# A nanobody against a Mesorhizobium transcriptional repressor

The surface covered by this nanobody comprised one side of a helix, the loop following it, and neighboring strands and loops of a transcriptional repressor from Mesorhizobium sp. VK22E. All structures and binding effects here were computed, and none was tested experimentally.

Target sequence, possibly a single domain: MIFRPTDEKPSSCSQKLTRNQRLVLEAIEQATRPIGAYDILKKLHSLGLRSPIQVYRATEKLIAYGTIHRVEKLNAFVPCSHLHPQGRHLTVLAVCDCCGKVMELHDGAMEKEINQLAGRANLTVTDSTLEVNVLCADCAGR

Starting nanobody: QVQLVESGGGLVQPGRSLRLSCAASGYTIDHQSMAWYRQAPGKQRELVASIFRFGSTQYADSVKGRFTISRDNGKNTVYLQMNSLKPEDTAVYYCNVRYTQYWGQGTQVTVSS

Computed backbone of the complex, before any changes:
């Protein structure tokens, strides 16, 4: 949904997912690590997804709906947390160089700086994603 | 601002049950991936249970069959029902919005005679 219904249904935009879109989203959410298109296809083959094109069409729509993020470094997907949906145009994806774990980070000050930078160039930010290479706490502790 | 507040921890005897609660504010948990983690002294924080967007769940092998994660969208709260508690379940239990920096403060669970 989502989007995030409460006790009341949302009053405006809701994206209804097709069966394939829901299956792909569930596979991405249930993965313990970022998951790529071929691994999604392998997981869903018995449920009727037969080609990578079906997975790519689903992920394209899910990205457009804001329900998943593409992690460019890994050529893989993670679910979107929707932590700050109002007015937020910056998502930071911290990708561990050692183990490949991904964390979604949000920072209002960074978002303001990006919007101000774009504004000085007479641009309006509609969406932005920043990938940051990191070393996670688990990997740092070894 | 997103806040997660855990409650329901305590001292219990082995074999007893506890129910932990994680109340969220500033964030609607309906159709979101939420998790419980735990951390014992001197150990890494470990994933205990997850509940996903459409209600499916996953559990660590050490708690499978004993613990149940659930949520109440009306109360914007995630629960962890912990049955048949063992001394090795002693830890601080944390609620988390999966894949994010947002954690609760933790609630202590101590299983001891």
């Amino acid at each position: 949904m989502i989007f995030r219904p409460t006790d009341e249904k949302p009053s405006s935009c809701s994206q209804k997912l097709t069966r394939n879109q829901r299956l792909v989203l569930e596979a991405i959410e249930q993965a313990t690590r970022p998951i790529g298109a071929y691994d999604i296809l392998k997981k869903l083959h018995s449920l009727g997804l037969r080609s990578p094109i079906q997975v790519y069409r689903a992920t394209e729509k899910l990205i457009a709906y804001g329900t998943i993020h593409r992690v460019e470094k890994l050529n893989a997907f993670v679910p979107c947390s929707h932590l700050h949906p109002q007015g937020r145009h910056l998502t930071v994806l911290a990708v561990c160089d050692c183990c490949g774990k991904v964390m979604e980070l949000h920072d209002g000050a960074m978002e303001k700086e990006i919007n101000q930078l774009a504004g000085r160039a007479n641009l309006t930010v509609t969406d932005s994603t920043l990938e940051v290479n990191v070393l996670c706490a688990d990997c740092a502790g070894r | 601002q997103v806040q997660l507040v855990e409650s329901g921890g305590g001292l219990v005897q082995p074999g007893r049950s506890l129910r932990l609660s994680c109340a969220a504010s500033g964030y609607t948990i309906d159709h979101q991936s939420m998790a419980w983690y735990r951390q014992a002294p001197g150990k890494q924080r470990e994933l205990v249970a997850s509940i996903f967007r459409f209600g499916s769940t996953q559990y660590a092998d050490s708690v499978k069959g004993r613990f149940t994660i659930s949520r109440d969208n009306g109360k914007n709260t995630v629960y962890l029902q912990m049955n048949s508690l063992k001394p090795e379940d002693t830890a601080v239990y944390y609620c988390n919005v999966r894949y994010t920096q947002y954690w609760g403060q933790g609630t202590q669970v101590t299983v001891s005679s």

Numbering is sequential along each chain and follows no antibody scheme. Substitutions were always in the binder, and each step was compared with the working design, the best up to that point.

## 1. Positions 52, 98 and 99

Threonine in place of Phe52 in CDR2, with methionine in place of Arg98 and tryptophan in place of Tyr99 in CDR3, was predicted to bind better and became the working design. Tyr99 had packed on target Pro79 and hydrogen-bonded to the Ala31 backbone. Tryptophan gave up that bond but spread across target Thr32, Arg33, Pro34, Val78, Pro79 and Val102, keeping the backbone pairing with Glu104.

Thr52 retained packing on target Glu29 and Gln30, while Met98 lost arginine's bond to the Glu29 backbone. Binder Gln32 gained bonds to Cys80 and Ser81. Burial of the larger ring plausibly helped, though no substitution was isolated.

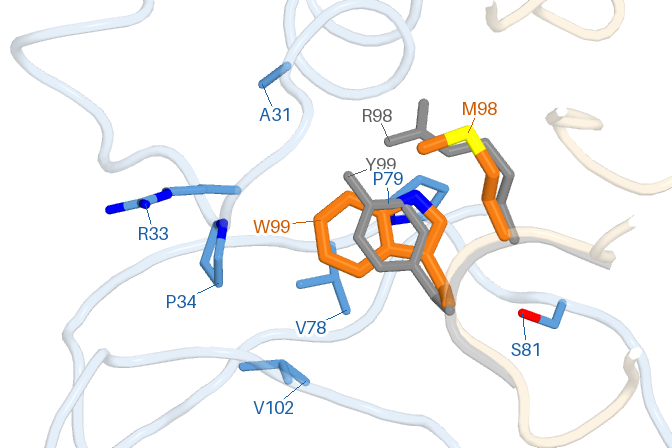
Trp99 and Met98 near target Pro34, Val78 and Pro79, with old side chains gray, new ones orange and target residues blue. Dashes in these pictures mark polar contacts in a single prediction; the text goes by what most predictions agree on, which may be fewer bonds.

## 2. Positions 32 and 54

Glutamate in place of Gln32 in CDR1 and tyrosine in place of Phe54 in CDR2 scored below the working design. Glutamine had hydrogen-bonded to target Ser81 and the Cys80 backbone. Glutamate, lacking a side-chain donor, bonded to the His82 and Leu83 backbone instead. Tyr54 only grazed the helix where phenylalanine had packed on target Leu25, Glu26 and Glu29, and binder Tyr27 lost its bond to Ser81.

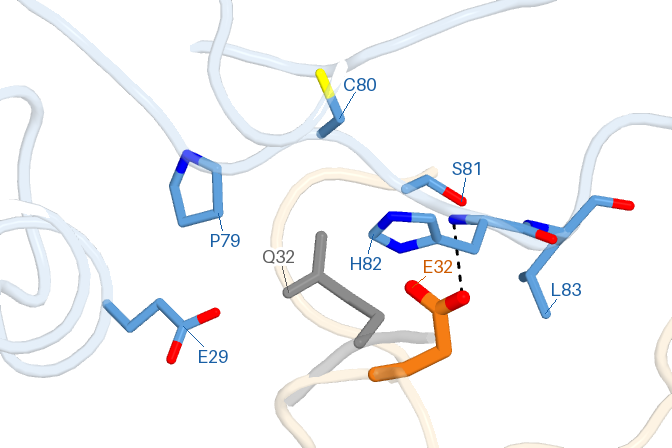
Glutamate in place of Gln32, beside target Cys80, Ser81, His82 and Leu83.

## 3. Positions 52, 54 and 100

With isoleucine in place of Thr52, tyrosine in place of Phe54 and isoleucine in place of Thr100 in CDR3, the design ranked far lower. The original residues had rested on the target helix and, for Thr100, on Leu83. The variant could not be placed reliably, so contacts offered no explanation. Tyr54 had now appeared in two setbacks, neither time alone.

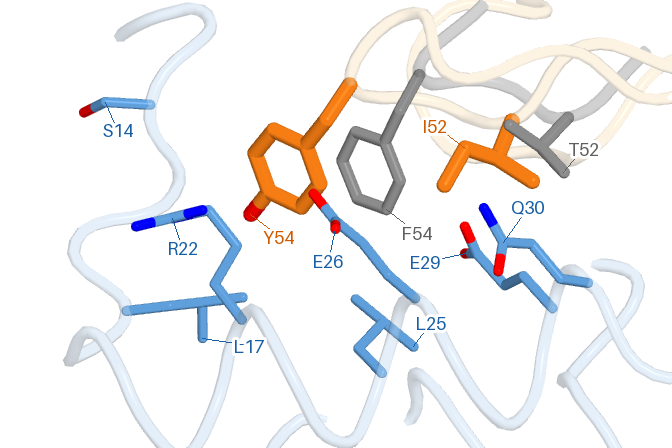
Tyr54 and Ile52 by target Leu25, Glu26, Glu29 and Gln30.

## 4. Positions 54 and 101

Leucine in place of Phe54 and proline in place of Gln101 in CDR3 ranked higher, and both were carried forward. Leucine packed only on target Glu26, covering less helix than phenylalanine, while proline kept glutamine's contact with Leu105. The contacts did not account for the gain, although proline may have stiffened CDR3 beside the target strand.

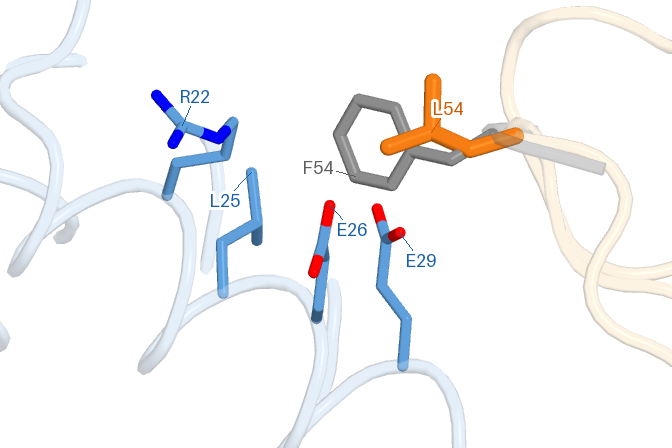
Leucine in place of Phe54, facing target Arg22, Leu25, Glu26 and Glu29.

## 5. Positions 52, 53 and 102

Serine in place of Thr52 and lysine in place of Arg53 in CDR2, plus glutamate in place of Tyr102 in CDR3, were predicted to bind much worse. Lysine preserved the salt bridge that arginine made with target Glu29 in the working design. However, serine, a methyl group short of threonine, lost most of the packing on Glu29 and Gln30. Glu102 made no lasting contact where tyrosine had covered the hydrophobic target Leu83.

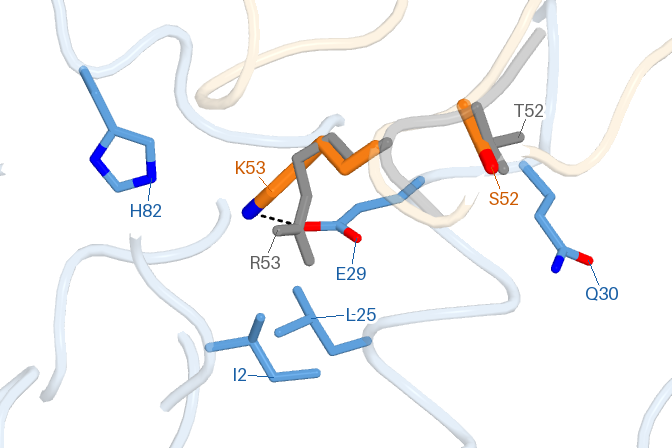
Lys53 and Ser52 near target Leu25, Glu29 and Gln30.

## 6. Positions 53, 99 and 100

Asparagine in place of Arg53, glutamine in place of Trp99 and phenylalanine in place of Thr100 scored far below the working design. No dependable pose emerged. The substitutions removed the charge paired with target Glu29 and the ring covering Pro34, Val78 and Pro79, and added bulk where threonine had only brushed the target. Any of these could have been responsible.

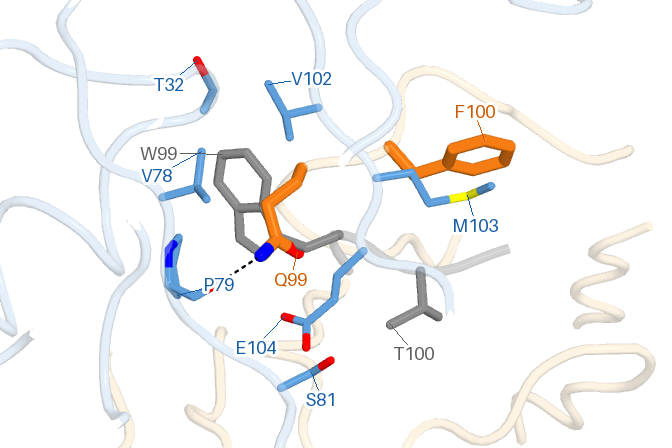
Gln99 and Phe100 near target Val78, Pro79, Met103 and Glu104.

## 7. Positions 53, 56 and 101

The design ranked lower with serine in place of Arg53, threonine in place of Ser56 in CDR2 and glycine in place of Pro101. Ser53 exchanged the salt bridge for side-chain and backbone hydrogen bonds to target Glu29. Thr56 still packed on target Gln30 but moved its hydrogen bond from there to Glu26. Glycine lost proline's packing on Leu105 and may have loosened CDR3. Binder His31, Gln32 and Met98 also lost contacts.

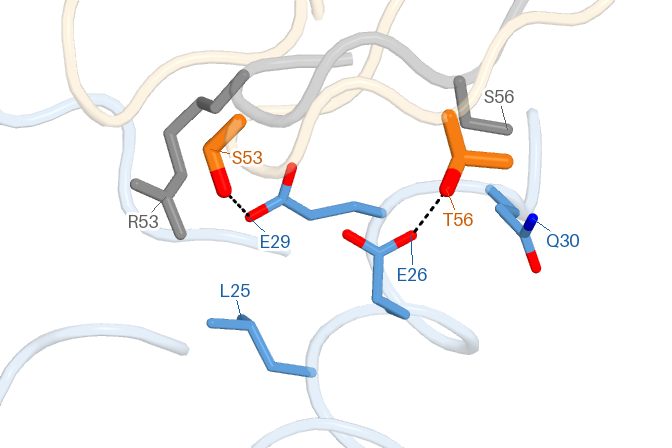
Ser53 and Thr56 alongside target Glu26, Glu29 and Gln30.

## 8. Positions 53, 56 and 102

Phenylalanine in place of Arg53, proline in place of Ser56 and aspartate in place of Tyr102 gave a far lower rank. The modeled pose was too uncertain to interpret. Chemically, the new CDR2 side chains could not reproduce the polar bonds to target Glu29 and Gln30, and aspartate was a poor substitute for a ring lying on Leu83.

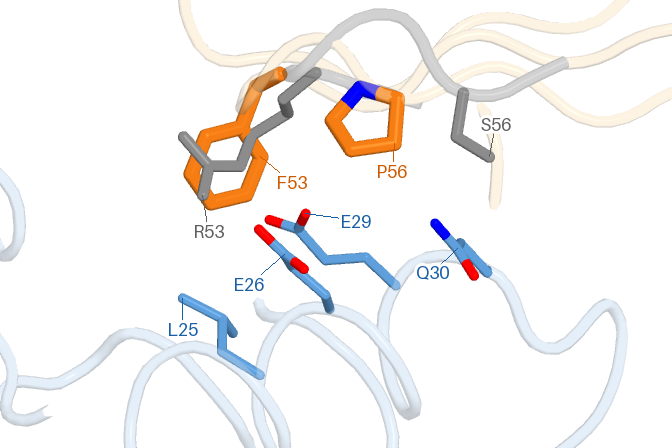
Phe53 and Pro56 with target Glu26, Glu29 and Gln30.

## 9. Positions 52 and 98

Serine in place of Thr52 with tyrosine in place of Met98 was predicted to bind far worse. Tyrosine kept methionine's packing on target Thr32 and added a hydrogen bond to its backbone. Serine again lost Gln30 and scarcely reached Glu29. That repeat of step 5 suggested that threonine's methyl group mattered, although a cost from Tyr98 could not be excluded.

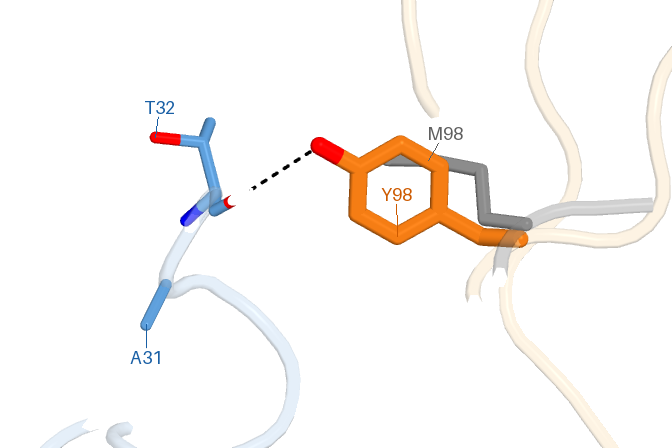
Tyrosine in place of Met98, next to target Ala31 and Thr32.

## 10. Positions 53, 56 and 102

A variant with glycine in place of Arg53, leucine in place of Ser56 and asparagine in place of Tyr102 scored far lower. Glycine had no side chain to engage target Glu29. Leucine packed on Glu26 but surrendered serine's bond to Gln30, and asparagine hardly reached Leu83. Binder Gln32 also lost its bonds to Cys80 and Ser81, so several parts of the interface thinned together.

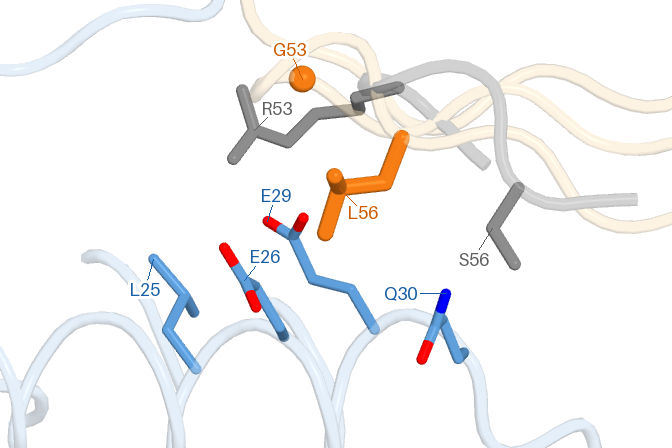
Gly53 and Leu56 opposite target Glu26, Glu29 and Gln30.

## 11. Positions 101 and 102

Leucine in place of Pro101 and arginine in place of Tyr102 were predicted to bind worse. Leucine extended the packing from target Leu105 to Met103, whereas arginine abandoned Leu83 and found no steady partner. Losing the aromatic contact, proline's rigidity or both probably outweighed the extra packing.

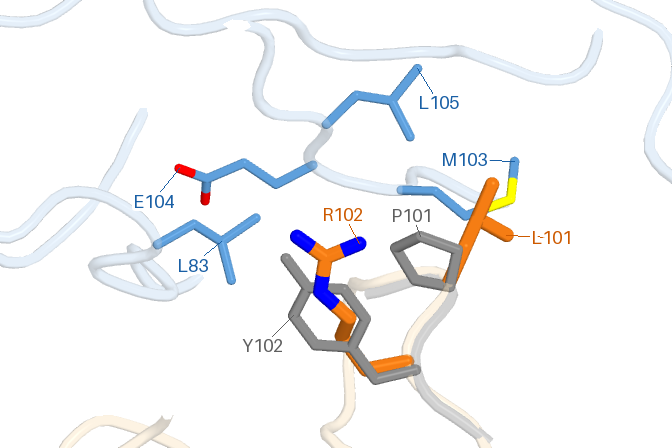
Leu101 and Arg102 near target Leu83, Met103 and Leu105.

## 12. Positions 53, 56 and 101

Serine in place of Arg53, phenylalanine in place of Ser56 and alanine in place of Pro101 ranked far below the working design. Ser53 replaced the salt bridge with a hydrogen bond to target Glu29. Phe56 packed on Glu26 and Gln30 but had no hydroxyl to offer these polar residues. Alanine made only glancing contact with Met103 and Leu105, echoing glycine in step 7.

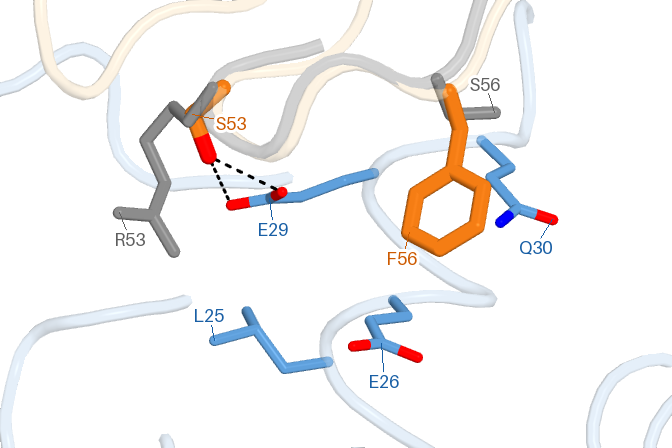
Ser53 and Phe56 against target Glu26, Glu29 and Gln30.

## 13. Positions 33, 53 and 56

Valine in place of Ser33 in CDR1, serine in place of Arg53 and threonine in place of Ser56 scored above the working design and replaced it. Ser33 had only skimmed target Glu29, whereas valine packed on both Glu29 and Pro79, spanning helix and strand. Ser53 traded the salt bridge for two hydrogen bonds to Glu29. Binder Thr52 and Thr56 both bonded to Glu26, giving up contacts with Gln30.

The same CDR2 pair had appeared in step 7. The reversal therefore pointed to gaining Val33, retaining Pro101 or both.

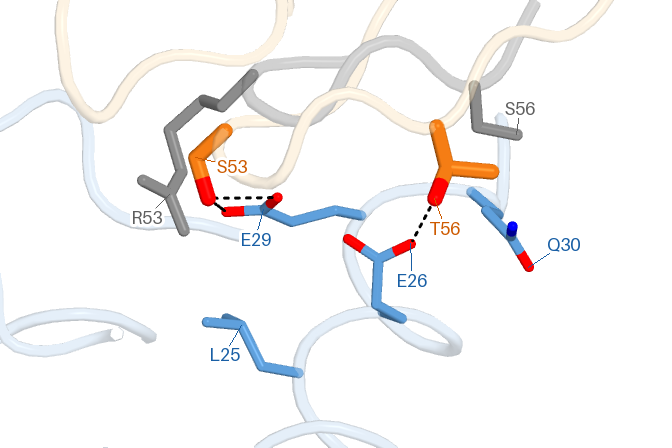
Ser53 and Thr56 with target Leu25, Glu26, Glu29 and Gln30.

## 14. Positions 30 and 31

Alanine in place of Asp30 and glycine in place of His31, both in CDR1, scored about level with the working design and were not kept. Position 30 had no persistent contact before or after. His31 had only brushed target Glu29 and His82, and glycine still brushed Glu29, so both side chains appeared peripheral.

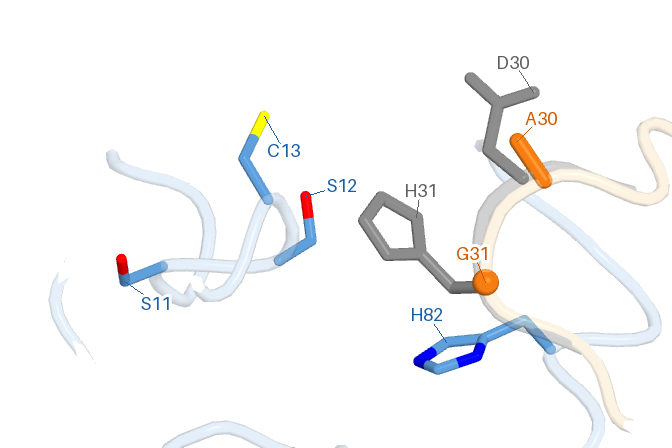
Gly31 and Ala30 near target Ser12, Cys13 and His82.

## 15. Positions 99 and 102

Isoleucine in place of Trp99 and leucine in place of Tyr102 were predicted to bind much worse. Isoleucine kept the backbone pairing with target Glu104 and the packing on Val78 and Pro79, but lost Thr32, Arg33, Pro34 and Val102. Leu102 made little of tyrosine's contact with Leu83. Hydrophobicity alone seemed insufficient without the reach of the rings.

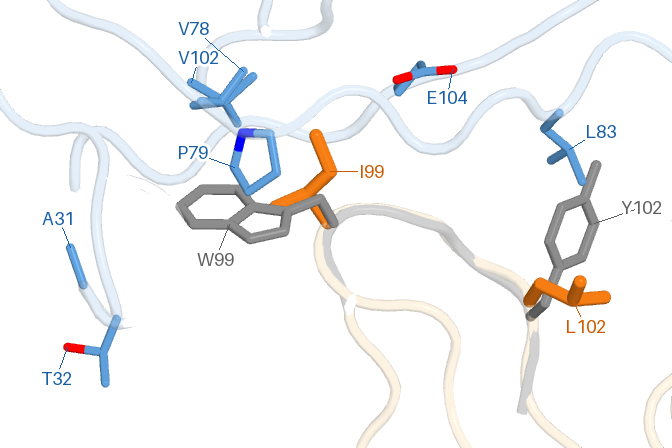
Ile99 and Leu102 near target Val78, Pro79 and Leu83.

## The resulting design and the target's preferences

The best design came from step 13 and included the substitutions of steps 1 and 4. It ranked far higher than the start, with a confidently modeled interface.

Final nanobody: QVQLVESGGGLVQPGRSLRLSCAASGYTIDHQVMAWYRQAPGKQRELVASITSLGTTQYADSVKGRFTISRDNGKNTVYLQMNSLKPEDTAVYYCNVMWTPYWGQGTQVTVSS

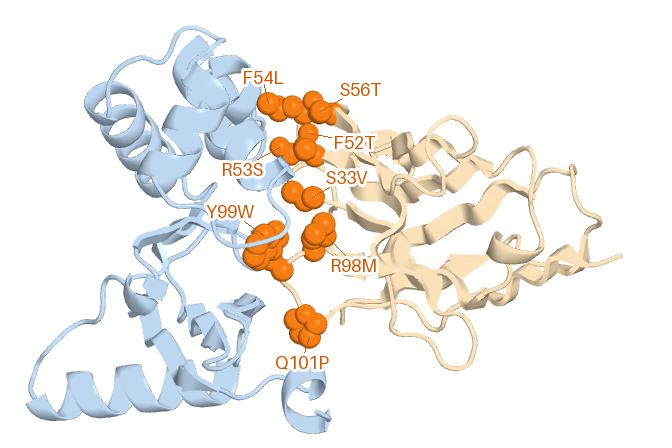
The final complex, with the target pale blue, the binder pale orange and side chains differing from the start as orange spheres.

Because substitutions came in groups, individual preferences remained inferences. In CDR3, the predictions favored tryptophan at 99 across target Pro34, Val78, Pro79 and Val102, with its backbone paired to Glu104. They also favored proline at 101 against Met103 and Leu105, and tyrosine at 102 on Leu83.

Along the helix, the predictions favored compact hydroxyl-bearing residues: binder Thr52 and Thr56 for target Glu26, and Ser53 for Glu29, where a salt bridge was dispensable. Binder Leu54 lay on Arg22 and Glu26, and Gln58 engaged Gln30. In CDR1, the favored arrangement had Val33 bridging target Glu29 and Pro79, with Tyr27 and Gln32 hydrogen-bonding to the Ser81 backbone.

The models disfavored designs with smaller, nonaromatic residues at 99, any tested replacement of Tyr102 or Pro101, serine at 52, tyrosine at 54, or leucine, phenylalanine or proline at 56.